The target was bacterial phosphoglycerate mutase.

Target sequence: MAAMRRLILLRHAKSAWPANTADRDRPLATRGHEAAPVMGRYLAEELLLPDLVLISPAKRTAETWELVKPMLPEKPPTHFEPRIYEARPERLLNVVQETEPEVRTLLMIGHNPGFEELAAKLVGHGDRYAAARMAQKYPTCGLAVIDFSIEDWRDLAPRSGRLDRFVTPASLGEGPDE

Starting minibinder sequence: QHIEDPEALAEFERRGRRAVRDADGDAVADINEFLEAAAITYGMTPEQQVRYARLVFQFYEEELAYRQ

All structures and effects on binding described here were computed rather than measured, and they may be mistaken.

The first mutant, Gly25→Arg in the loop after the binder's first helix, ranked about level with the starting design, which remained the baseline. Glycine had only grazed target Asp177 and Glu178. Arginine rested against target Pro176, while binder Asp24 lost its salt bridge to target Lys14, so there may have been an even trade.

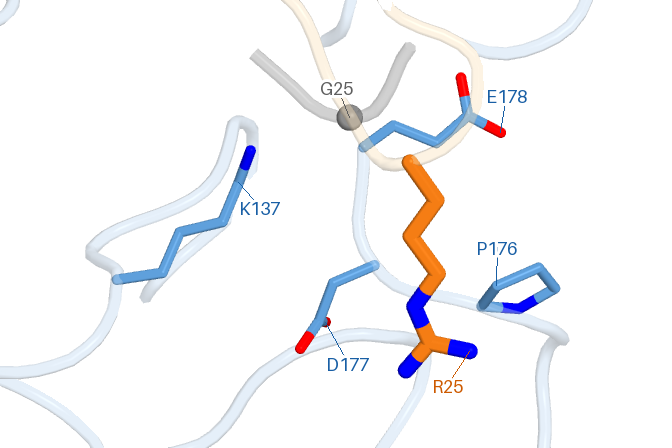
Gly25→Arg, with the old residue in gray, the new side chain in orange, and target Lys137, Pro176, Asp177 and Glu178 in blue. Each close-up shows one of several predicted models, with close polar atoms joined by dashes; the description keeps to bonds found in a majority of the models.

Phe34→Val, in the second helix, lowered predicted affinity. The phenyl ring had lain against target Trp17, and the mutant could not be placed reliably on the target. Valine was probably too short to reach the indole, and its branching near the backbone is also less suited to a helix.

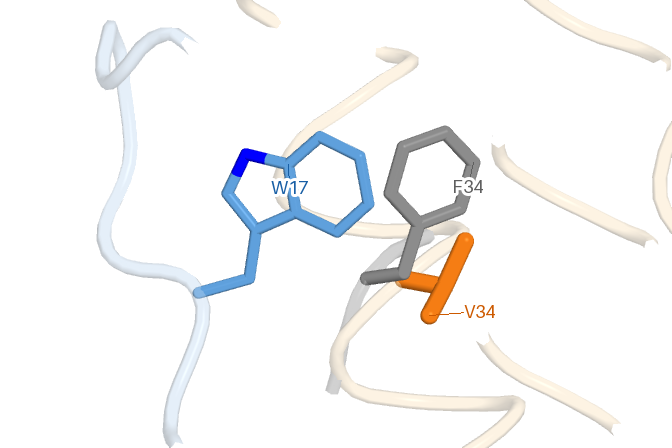
Phe34→Val beside target Trp17.

One turn along, Ala37→Val was predicted to weaken binding. Alanine's methyl group had sat against target Ala19, and with valine no dependable binding mode emerged. The close approach there may have left no room for a larger side chain.

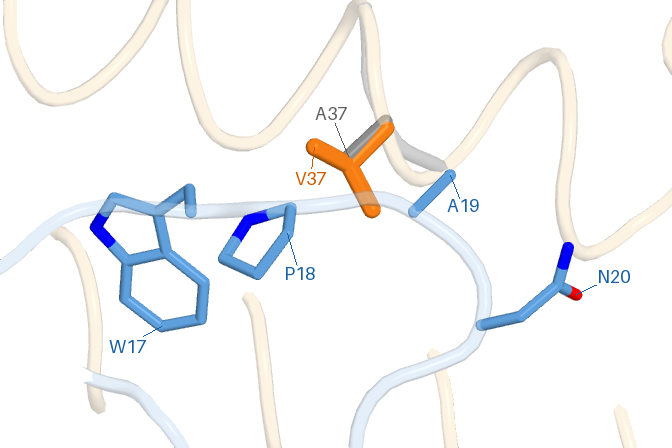
Ala37→Val laid onto the baseline pose, with target Trp17, Pro18, Ala19 and Asn20.

Thr41→Asn, further down the same helix, ranked lower. Threonine had both touched target Asn20 and hydrogen-bonded to its backbone, whereas the mutant's placement was uncertain. Asparagine can form hydrogen bonds too, but its amide lies further out and perhaps could not match the geometry of the hydroxyl.

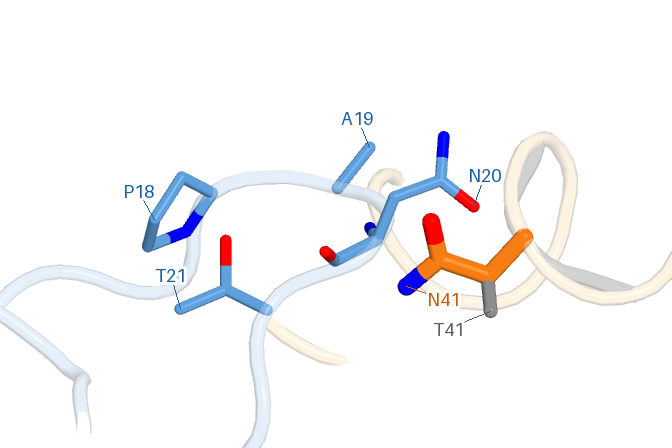
Thr41→Asn laid onto the baseline pose, with target Pro18 through Thr21.

Back in the binder's loop, Asp24→Leu decreased predicted affinity. Aspartate had formed a salt bridge with target Lys14 and contacted target Glu178. No trustworthy complex was obtained with leucine, so either the lost charge or the added bulk could have been responsible.

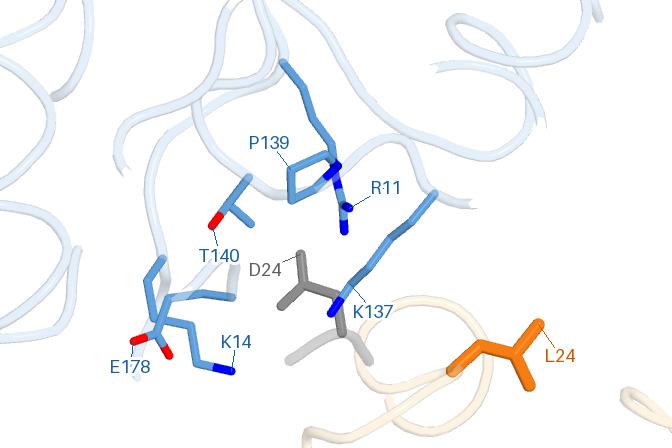
Asp24→Leu laid onto the baseline pose, near target Lys14, Lys137 and Glu178.

With Asp24→Phe, predicted affinity was also lower than the baseline's. The carboxylate that had paired with target Lys14 was again removed, and again the binding mode was unresolved. A large hydrophobic group seemed a poor fit for these charged surroundings.

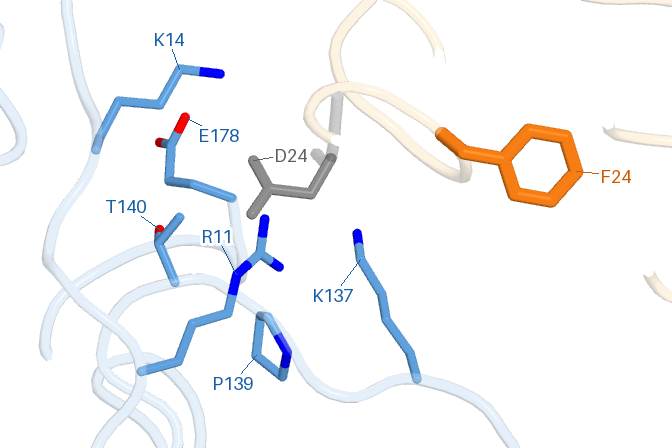
Asp24→Phe laid onto the baseline pose, near target Lys14, Lys137 and Glu178.

The double mutant Arg18→Lys and Asp24→Val left predicted affinity essentially unchanged and was not kept. In the first helix, lysine preserved arginine's salt bridges to target Asp23 and Glu86, though it lay near the like charges of target Arg26 and Arg60. Valine gave up the bridge to target Lys14, and its backbone hydrogen-bonded to target Lys137. This suggested that size mattered more than charge at binder position 24, although one change could have masked the other.

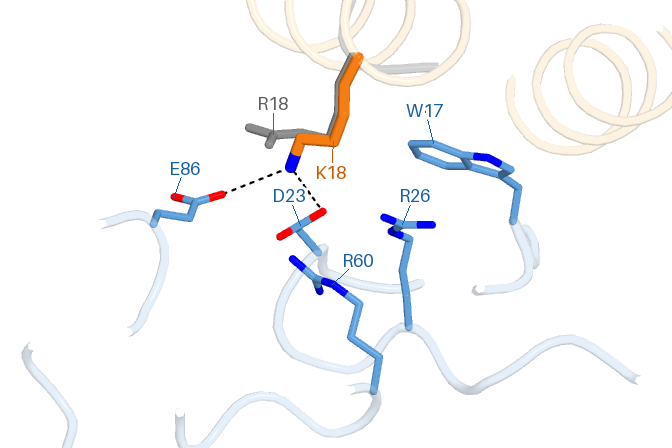
Arg18→Lys, with the baseline laid onto the mutant's pose, among target Asp23, Arg26, Arg60 and Glu86.

Arg21→Asp, near the end of the first helix, was predicted to strengthen binding greatly and became the baseline. Arginine had scarcely reached target Asn112 and Pro113, whereas aspartate formed a salt bridge with target Arg11, despite the nearby negative charge of target Glu116. Hydrogen bonds also appeared from the backbones of binder Ala23 and Gly25 to target Lys137 and Asp177, respectively, and from binder Arg67 to the backbone of target Gln136. Binder Asp24 lost its contact with target Glu178. The charge reversal plausibly suited this basic patch and let the adjoining loop settle against the target.

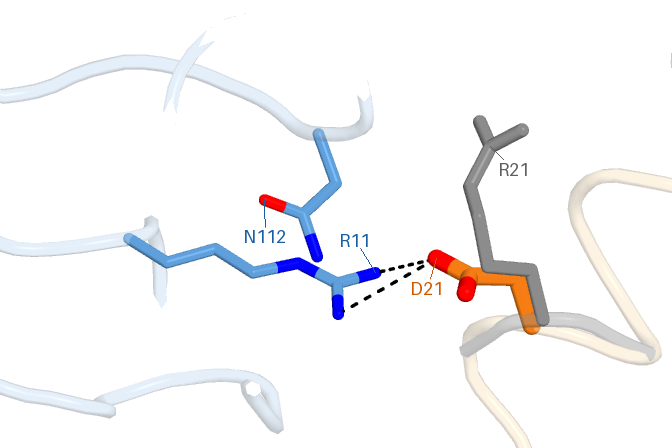
Arg21→Asp, with the earlier binder laid onto the mutant's pose, beside target Arg11 and Asn112.

Combining Phe34→Leu with Ala37→Arg gave a much lower predicted affinity. The original residues had fitted against target Trp17 and Ala19, and without them no convincing complex formed. Losing the aromatic ring and crowding the alanine site were both consistent with the earlier valine mutants, but their shares of the damage could not be separated.

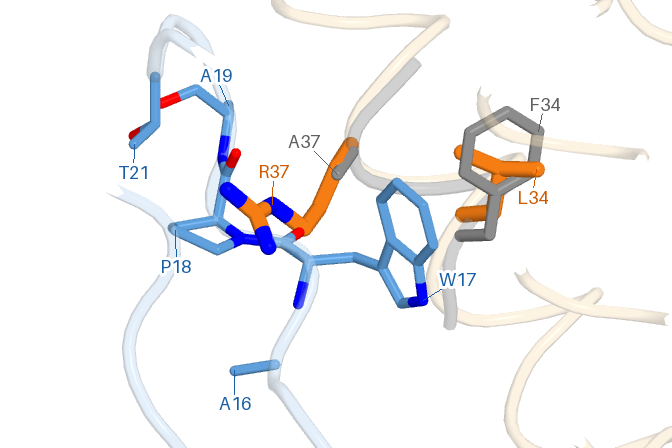
Phe34→Leu and Ala37→Arg laid onto the baseline pose, with target Trp17, Pro18 and Ala19.

Arg18→Ile together with Tyr66→Arg ranked higher, and both changes were carried forward. Isoleucine kept the contact with target Trp17 and surrendered the salt bridges to target Asp23 and Glu86, but it also removed a positive charge from beside target Arg26 and Arg60. Binder Arg14 took over the pairing with Glu86. In the third helix, where tyrosine had made no lasting contact, Arg66 hydrogen-bonded to the backbones of target Ala135 and Gln136. Its neighbor Arg67 lost its bond to the Gln136 backbone and came near the like charge of target Lys137. Reduced repulsion at position 18, the new bonds at 66, or both could have produced the gain.

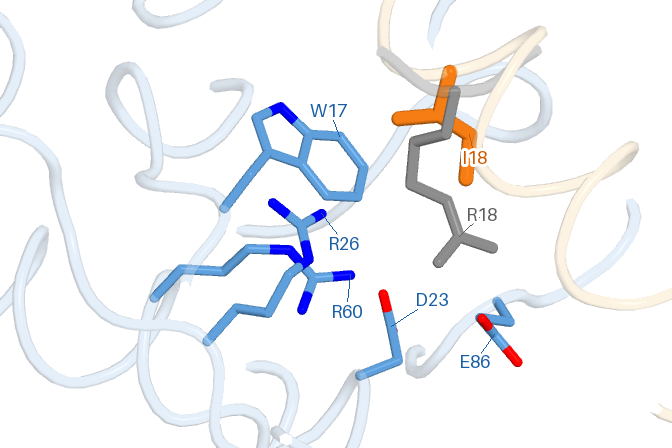
Arg18→Ile among target Trp17, Asp23, Arg26, Arg60 and Glu86.

Arg15→Leu, in the first helix, increased predicted affinity and joined the baseline. Arginine had hydrogen-bonded to the backbone of target Thr21, but it had also lain close to target Arg26. Leucine retained the packing against target Trp17 and Asp23 without that repulsion, which apparently outweighed the lost bond. Elsewhere, binder Glu33 regained the packing and hydrogen bond it had made with target Trp17 in the starting design, while binder Asp24 let go of target Lys14.

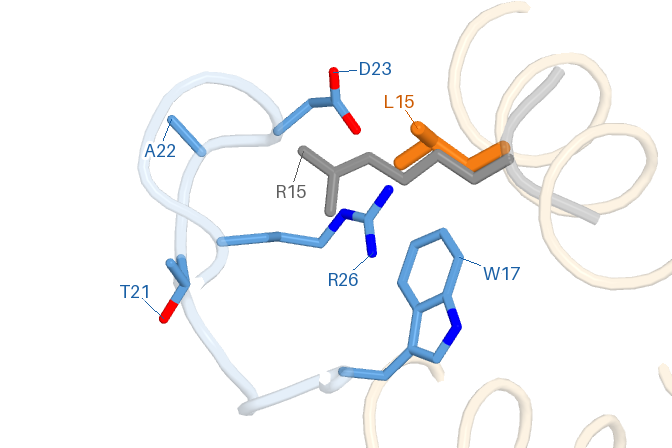
Arg15→Leu with target Trp17, Thr21, Asp23 and Arg26.

When Ile18→Asp was paired with Asp30→Trp, predicted affinity decreased sharply. Isoleucine had leaned on target Trp17, and Asp30, in the binder's second helix, had made salt bridges with target Lys14 and Arg31. The mutant had no well-defined position on the target. It put a charge in place of a hydrophobic contact and a bulky ring in place of a paired charge, and either might have been costly.

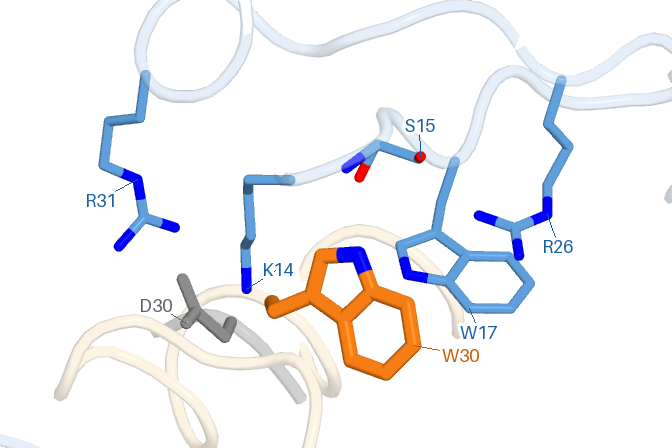
Asp30→Trp laid onto the baseline pose, near target Lys14, Trp17 and Arg31.

Thr41→Ser made no appreciable difference to predicted affinity, so threonine stayed. Serine lost the packing against target Asn20 but kept the hydrogen bond to its backbone. Taken with the asparagine mutant, this pointed to a hydroxyl on a short side chain as the useful feature.

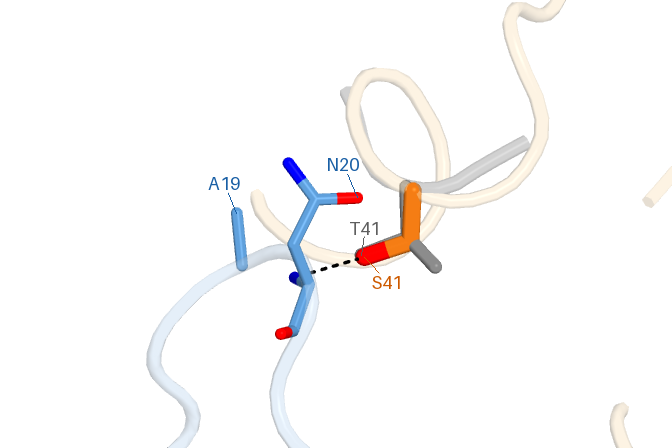
Thr41→Ser beside target Ala19 and Asn20.

Next door, Ile40→Thr ranked about the same as the baseline and was not retained. Threonine touched target Ala19 as isoleucine had, although binder Thr41 no longer packed against target Asn20. This contact did not appear to need a fully hydrophobic side chain.

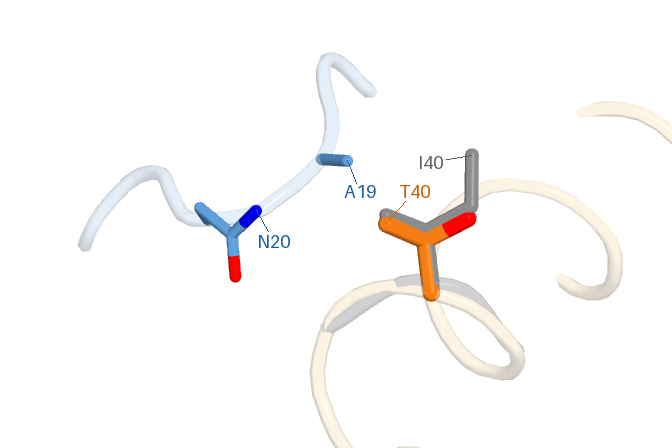
Ile40→Thr beside target Ala19 and Asn20.

Asp24→Trp was predicted to weaken binding severely. In this baseline, aspartate paired with target Arg31 and rested on target Pro176. Tryptophan instead lay against target Lys137 and bonded to it through the backbone. Binder Arg67 recovered its bond to the backbone of target Gln136, but binder Asp22 lost its salt bridge to target Lys14, and the backbone bonds of binder Ala23 and Gly25 disappeared. The indole seemed to have dislodged the loop, in keeping with the poor showing of leucine and phenylalanine there.

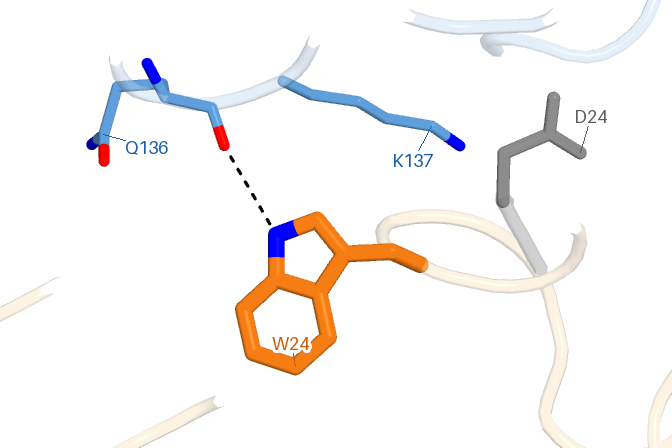
Asp24→Trp, with the baseline laid onto the mutant's pose, beside target Gln136 and Lys137.

The mutant carrying Asp21→Pro and Glu33→Lys ranked far lower. Asp21 had held target Arg11 by a salt bridge and target Asn112 by a hydrogen bond, while Glu33 had contacted target Trp17 and bonded to its backbone. No reliable complex remained to inspect. Proline removed a charge and may have distorted the helix, and lysine's side chain could not accept a hydrogen bond as glutamate's could, but neither change was tested alone.

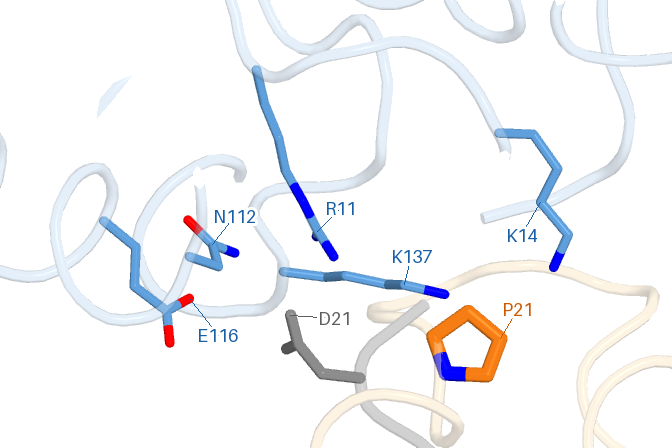
Asp21→Pro laid onto the baseline pose, near target Arg11, Asn112 and Glu116.

Ala23→Asn, in the loop, gave a lower predicted affinity. Its backbone bond to target Lys137 survived, but binder Asp22 parted from target Lys14, binder Gly25 from target Asp177, and binder Arg66 from target Ala135. The larger side chain may have shifted the loop enough to disturb these other contacts.

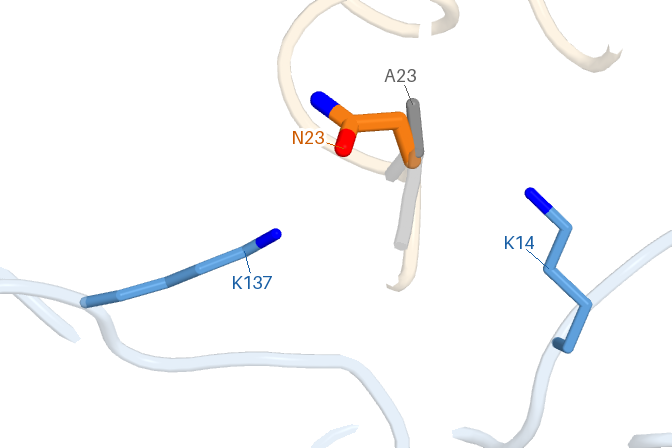
Ala23→Asn with target Lys14 and Lys137.

The best design overall carried Arg15→Leu, Arg18→Ile, Arg21→Asp and Tyr66→Arg. It ranked far higher than the start, and its interface was predicted with confidence.

Final sequence: QHIEDPEALAEFERLGRIAVDDADGDAVADINEFLEAAAITYGMTPEQQVRYARLVFQFYEEELARRQ

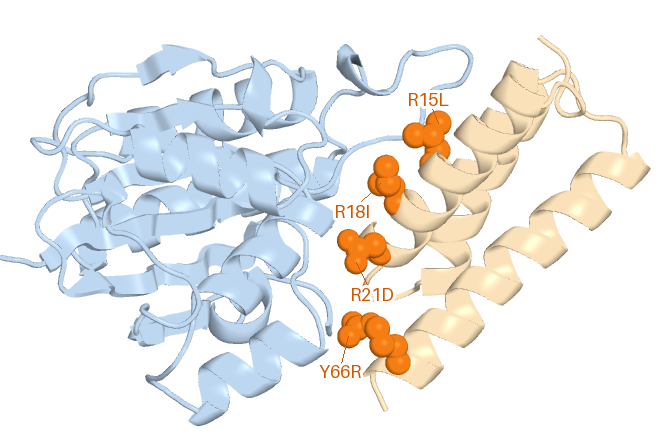
The whole final complex, with the target in pale blue, the binder in pale orange and the side chains that differ from the start as orange spheres.

Taken together, the predictions favored a binder that surrounded target Trp17 with the nonpolar side chains of Leu15, Ile18, Ala19, Phe34 and Ala37, while binder Glu33 bonded to that tryptophan's backbone. They also favored acidic residues facing target Arg11, Lys14 and Arg31, most clearly binder Asp21, accompanied by Asp22, Asp24 and Asp30. A small hydroxyl-bearing residue at binder position 41 suited the backbone of target Asn20, and position 40 accepted isoleucine or threonine. Binder Arg14 paired with target Glu86, and binder Arg66 reached the target backbone at Ala135 and Gln136, although its benefit was never separated from that of Ile18. On the binder, the predictions argued against arginine at 15 or 21, shrinking Phe34, enlarging Ala23 or Ala37, and placing a bulky hydrophobic residue at 24, in a loop that met the target partly through its own backbone.